# A minibinder against a bacterial glutathione transferase

A helical tyrosine sits at the center of this site on a bacterial glutathione transferase, with hydrophobic side chains and several arginines around it. The binder is a 71-residue minibinder. All structures and binding outcomes here are computed, not measured.

Target: MLTLHHLNDSRSQRILWLLEELVAPYELKRYQRDAATRLAPPELAAVHPLGKSPAITDGDLTLMESGAIVDYILRRYGRDSTLRPTEGTLEFEAYQEWLHYAEGSAMLPLMLQLYVGRLKDAAAPLQPRIDSEIANHLGFVEGALEGRQFFVGDSLTGADIMMSFVAEVAGSFGRLGPYPDLTAWIGRMHARPAFRRSVEKGGAYRLG

Starting binder: GDDDDEDEETIAEALDIADYLFDNPSSPFARSGIFAIVELLANMAGISADLDLYFDGDDDFAFDFDFDFDS

Predicted complex (target, then binder):
Amino acid sequence: MLTLHHLNDSRSQRILWLLEELVAPYELKRYQRDAATRLAPPELAAVHPLGKSPAITDGDLTLMESGAIVDYILRRYGRDSTLRPTEGTLEFEAYQEWLHYAEGSAMLPLMLQLYVGRLKDAAAPLQPRIDSEIANHLGFVEGALEGRQFFVGDSLTGADIMMSFVAEVAGSFGRLGPYPDLTAWIGRMHARPAFRRSVEKGGAYRLG
Amino acid sequence: GDDDDEDEETIAEALDIADYLFDNPSSPFARSGIFAIVELLANMAGISADLDLYFDGDDDFAFDFDFDFDS
């Protein structure tokens, strides 16, 4: 019995989108951030000690880390889909790279922007370095999408699932202007019926 | 003023941490490095330790999504 522990306006939205693309049977448990502090509610710590989103439970398994969750869901519930490229192919290596790149590389300068930017004027000395790193990664991503509808191959994969949050956060910071292929790509992802269902089921999603 | 040399050292350290994180993809120190940078800059600017409560926990990108702060 697969349960997604979903926090609004968080990385778990892409997991909910994945489950809707698969039409997999799952339970959804929704959590709300504290209105004043914006912290995740303490009930998430009962699911996993780190109290973070996303987390899944599936029988005796409790699993976090978005990339691990995506690949687990695809291996167990997506075996008949094209969302996980066949192991042993170049497409599988690209899929693996994107799965790790999204959170391991691309999100890092965006996270730094999030936290350092809260310091307002005190952030100014770092802003040029943050800007250059964001531009470096989004420029790379833009180039990877040239002439393509999806990050890997000719159909949706877990790579698109993982990269959606990167594009959404970059967009929320107003950083998509120079990147028309990335902008068009995220627009196509958001127009998918499964993505729209995920927003309906998950509650408000201000990034989407 | 009087703190310019200490400010320069603090900024240099914050930039060194940022460069390390950016040059070492998937570093296990990413979150702790970000918070170290925040602490260095907050201390330099005289921002109180209570600021740590706002940076704790789950990356709340929705808190910043009304980003009219530049407009």

The tyrosine is target Y115. The binder's first two helices lie along the target's hydrophobic surface, while an acidic loop after the third reaches toward the arginines. Each design applies its swaps to the current lead, initially the starting binder.

## G57D and F65Q

Binder loop residue G57 grazes target K52 and Y115, and F65 rests on target S172. Predicted affinity rises, and this design becomes the current lead. D57 forms a salt bridge with target R118, hydrogen-bonds to Y115, packs against R38 and makes a backbone hydrogen bond to R33. Q65 makes one to target K120. An acid plausibly suits these basic surroundings, although the swaps are not tested separately.

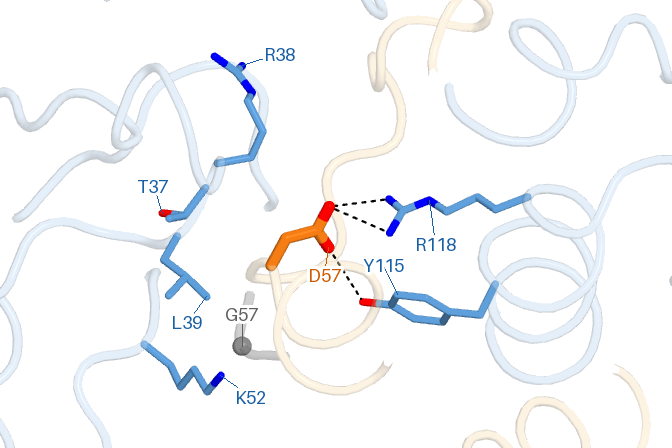
G57D near target R38, Y115 and R118, with the old side chain gray, the new one orange and target residues blue. The close-ups each come from a single predicted structure, whose polar contacts are dashed; some don't hold up in repeat predictions, and the text doesn't count them.

## A30S and A62Q

Binder A30, in helix 2, brushes target L108, while loop residue A62 packs against target R206. Predicted affinity falls sharply. No reliable pose emerges, so contacts cannot explain the loss or assign it to either swap.

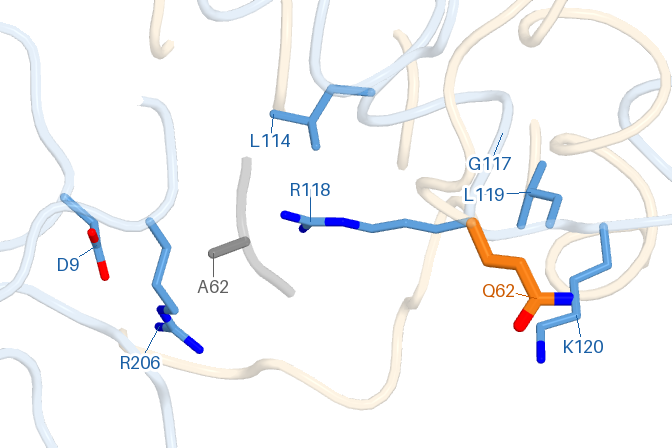
A62Q, laid onto the earlier pose, near target D9, R118 and R206.

## L21T and F35Y

Binder L21, in helix 1, lightly touches target L108, and F35, in helix 2, packs against target Y115. The pair is predicted to impair binding. T21 still skims L108, but Y35 has no stable contact, and binder R31 loses its hydrogen bond to Y115. Looser packing around the target tyrosine may be responsible.

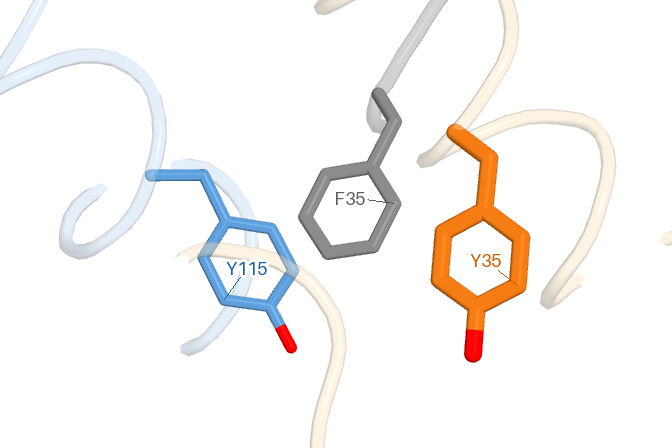
F35Y beside target Y115.

## F22I and A62N

Binder F22, in helix 1, covers target L108, P109, L112, R129 and E133, while A62 meets target R206. Predicted affinity is essentially unchanged, and neither swap is kept. I22 retains only R129 and E133, though binder L21 now packs against L108. N62 hydrogen-bonds to target R206 and reaches R38. Gains and losses may cancel.

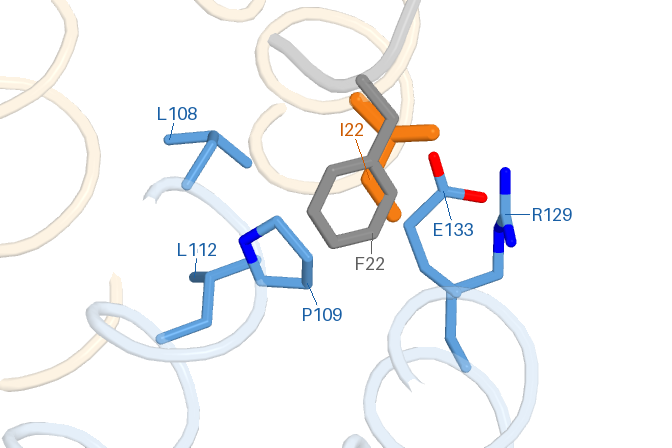
F22I with target L108, L112, R129 and E133.

## D59S and F69L

Binder D59 forms a salt bridge with target R11 and hydrogen-bonds to Y115. F69, in the tail, lies against target R118 and L119. These swaps are predicted to diminish binding. S59 makes only glancing contacts, and L69 has no steady partner. Serine lacks the charge and reach of aspartate, a likely cost beside R11, though the lost tail packing may also matter.

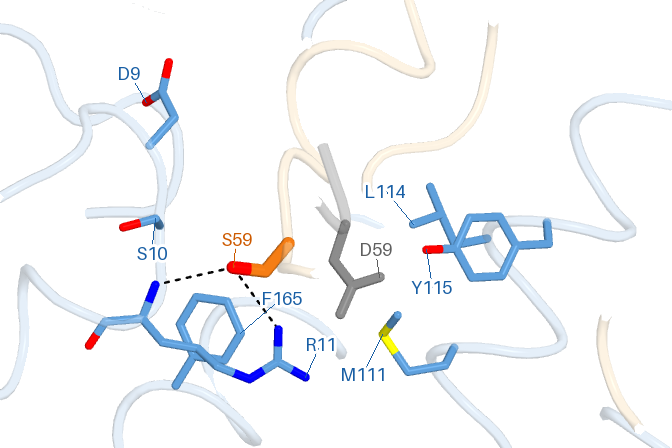
D59S near target D9, R11 and Y115.

## F22I and D66K

Binder F22 again starts against the target patch from L108 to E133, while loop residue D66 has no stable contact. This combination is predicted to improve binding and becomes the current lead. I22 keeps R129 and E133, binder L21 and S26 gain packing on target L108 and G104, and K66 remains unengaged. Since F22I with A62N makes no net difference, the partner swap seems to matter. Lysine might ease repulsion within the acidic binder, but the contacts do not explain the gain.

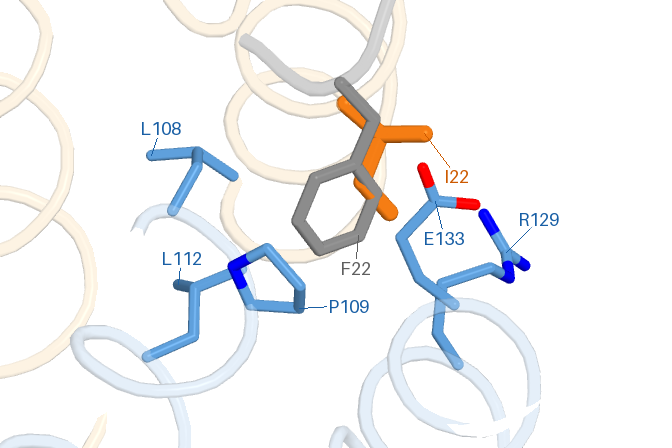
F22I beside target L108, P109, L112, R129 and E133.

## D58P and D64F

Binder D58 packs against target L7 and makes a backbone hydrogen bond to R33, whereas D64, in the same loop, has no steady partner. The pair is predicted to be damaging. F64 gains target L114 and R118, but P58 makes only faint contacts, and binder D57 lets go of target R33 and R38. Proline restricts the backbone and lacks an amide hydrogen, which may distort the loop.

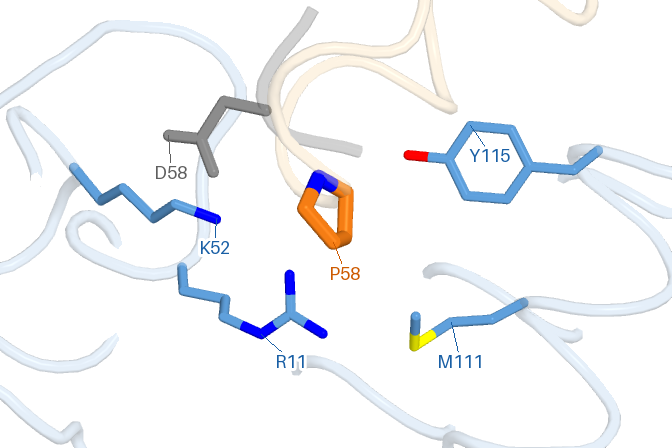
D58P, with the old binder laid onto the new pose, near target R11, K52 and Y115.

## R31M and D64F

Binder R31, in helix 2, packs against target M111 and hydrogen-bonds to Y115, despite the like charge of target K52 nearby. Binder D64 is unengaged. Predicted affinity falls. M31 packs against M111 and Y115 without the hydrogen bond, and F64 reaches target L114, V169 and F173. The pose shifts and binder D57 loses its salt bridge to target R118, so the added hydrophobic contact apparently fails to repay the polar losses.

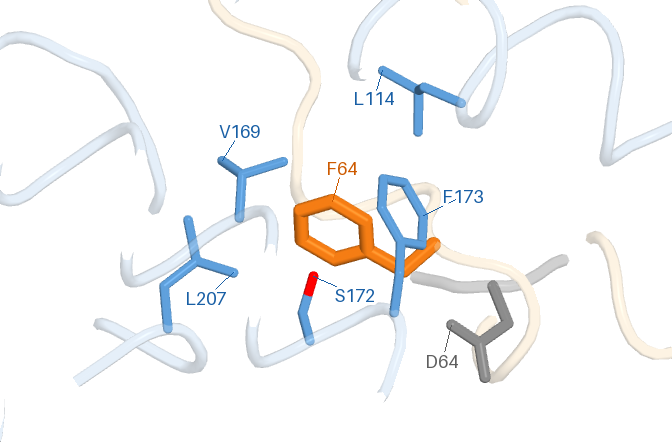
D64F among target L114, V169 and F173.

## D58P and A62N

In the current lead, binder D58 contacts target L7 and R33, and A62 contacts target D9 and R206. The swaps are predicted to impair binding. In a shifted pose, P58 meets target K52, N62 makes only slight contacts, and binder F55 leaves target Y115. Proline is the likelier cause, since A62N appears tolerated alongside F22I earlier.

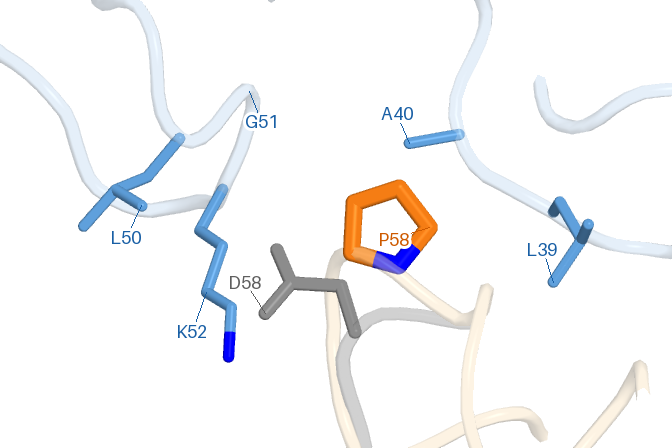
D58P, with the old binder laid onto the new pose, near target L39, A40 and K52.

## D58P and F69L

Binder D58 holds target L7 and R33, while F69 leans on target R118. Predicted affinity drops. The pose moves, neither new residue finds a stable partner, and binder D57 loses target R33 and R38. The disturbance thus seems to spread along the loop.

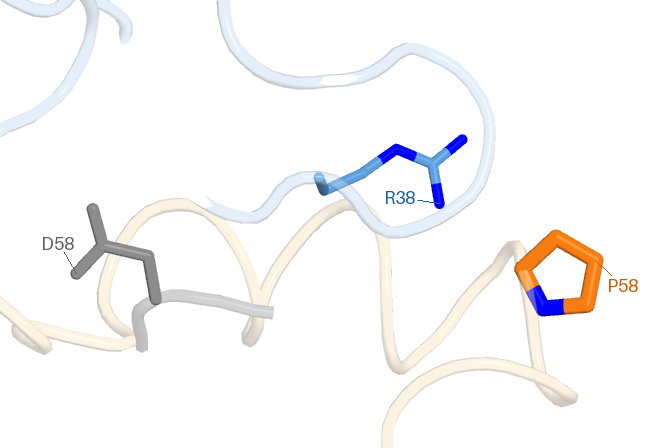
D58P, with the old binder laid onto the new pose, near target R38.

## A18L and D58P

Binder A18, in helix 1, just reaches target L126, and D58 contacts target L7 and R33. Together the swaps are predicted to diminish binding. L18 packs against target L112, L126, R129 and I130, but the pose shifts, P58 lies on target M111, and binder D57 loses R33, R38 and R118. Any benefit from leucine may be masked by proline, which accompanies a predicted loss with every partner tried.

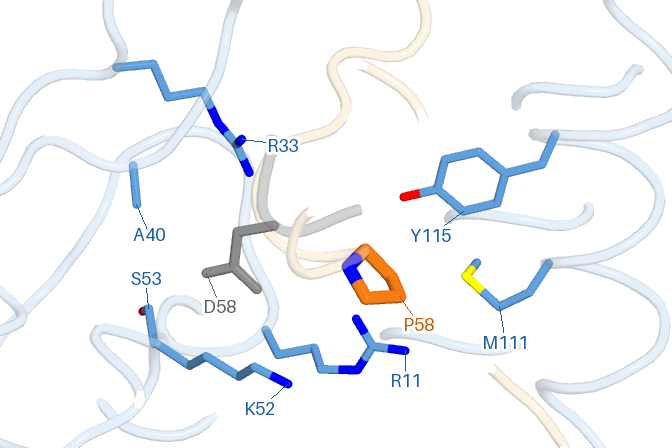
D58P near target R11, R33, K52 and M111.

## R31K and D59N

Binder R31 and D59 both hydrogen-bond to target Y115, and D59 also pairs with target R11. Predicted affinity falls despite the conservative chemistry. K31 only brushes Y115, N59 only brushes target R33, and binder D57 loses its arginine partners. Asparagine keeps the size of aspartate without its charge, suggesting that charge matters here, although lysine may share responsibility.

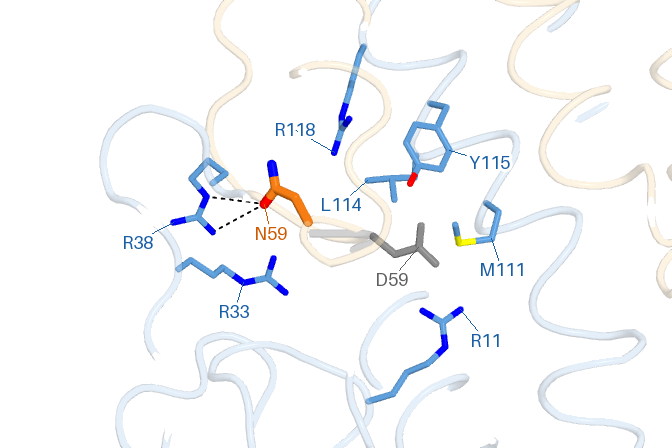
D59N near target R11, R33 and Y115.

## I22V and L53V

Binder I22 packs against target R129 and E133, and L53, in helix 3, against target T37 and L39. The swaps are predicted to be tolerated, with no clear gain, and the current lead stays. V22 retains E133, while V53 skims L39. The lost contacts probably contribute little.

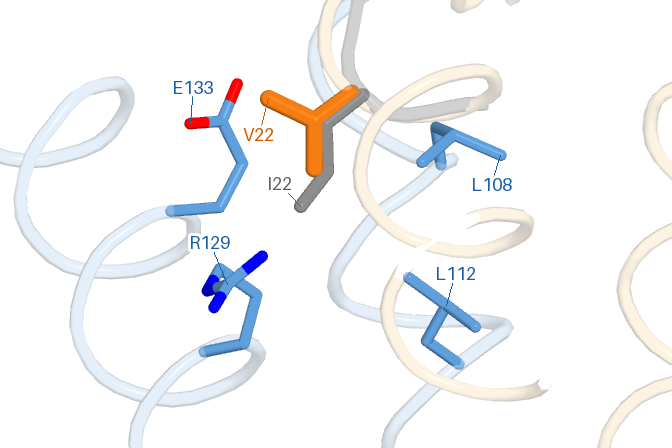
I22V beside target R129 and E133.

## D58E and D59G

Binder D58 engages target L7 and R33, and D59 engages target R11 and Y115. This design is predicted to impair binding. E58 lies instead on target K52 and S53, G59 hardly reaches R33, and binder D57 loses R33 and R38. A longer acid next door evidently does not replace the salt bridge to R11, and glycine may loosen the loop.

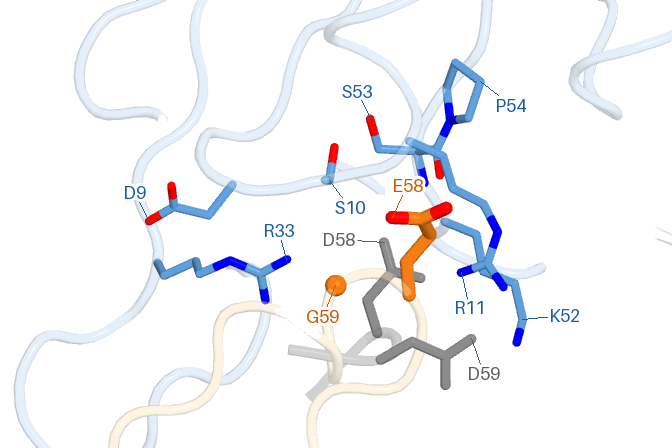
D58E and D59G near target R11, R33, K52 and S53.

## I22M and F55G

Binder I22 touches target R129 and E133, while F55, in helix 3, packs against target Y115. The combination is predicted to be damaging. M22 adds target L112, but G55 only grazes target L39, and binder Y54 and D57 lose backbone hydrogen bonds to target R118 and R33, respectively. Glycine removes an aromatic contact and tends to destabilize helices, making it the more likely cause.

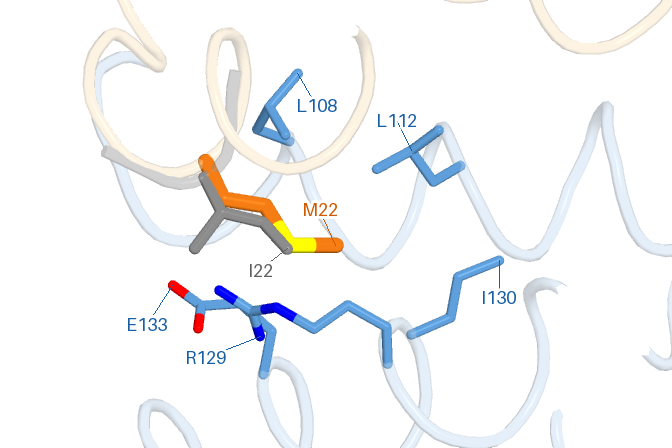
I22M with target L112, R129 and E133.

## The final design

The best design carries F22I, G57D, F65Q and D66K. It has a confidently modelled interface and higher predicted affinity than the starting binder.

Final binder: GDDDDEDEETIAEALDIADYLIDNPSSPFARSGIFAIVELLANMAGISADLDLYFDDDDDFAFDQKFDFDS

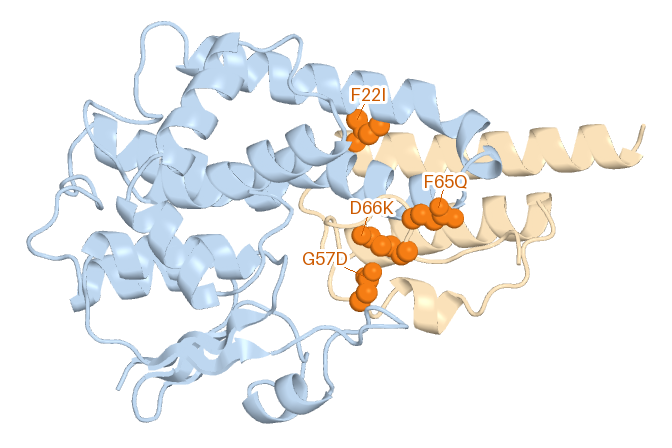
The final complex, with the target pale blue, the binder pale orange and side chains that differ from the start as orange spheres.

## What this target wants

The predictions favor an acidic binder loop facing the target's arginines: D57 with R118, D59 with R11, and D60 with R33 and R38, with D58 adding a backbone hydrogen bond to R33. Around target Y115, they favor hydrogen bonds from binder R31 and D59 and aromatic packing from F35 and F55.

Hydrophobic contacts complete the modelled interface, though these are not varied directly. Binder F61 sits among target M107, M111, L114, F165, V169 and F173, while binder I34, V38 and L41 cover the target surface from M111 to L126. Binder position 22 appears to accept a smaller aliphatic side chain.

Because the swaps come in pairs, individual assignments remain inferences. The predictions argue against proline at binder position 58, loss of the acid at 59, glycine at 55, the A30S and A62Q pair, and extra hydrophobic contact gained at the expense of the loop's polar network.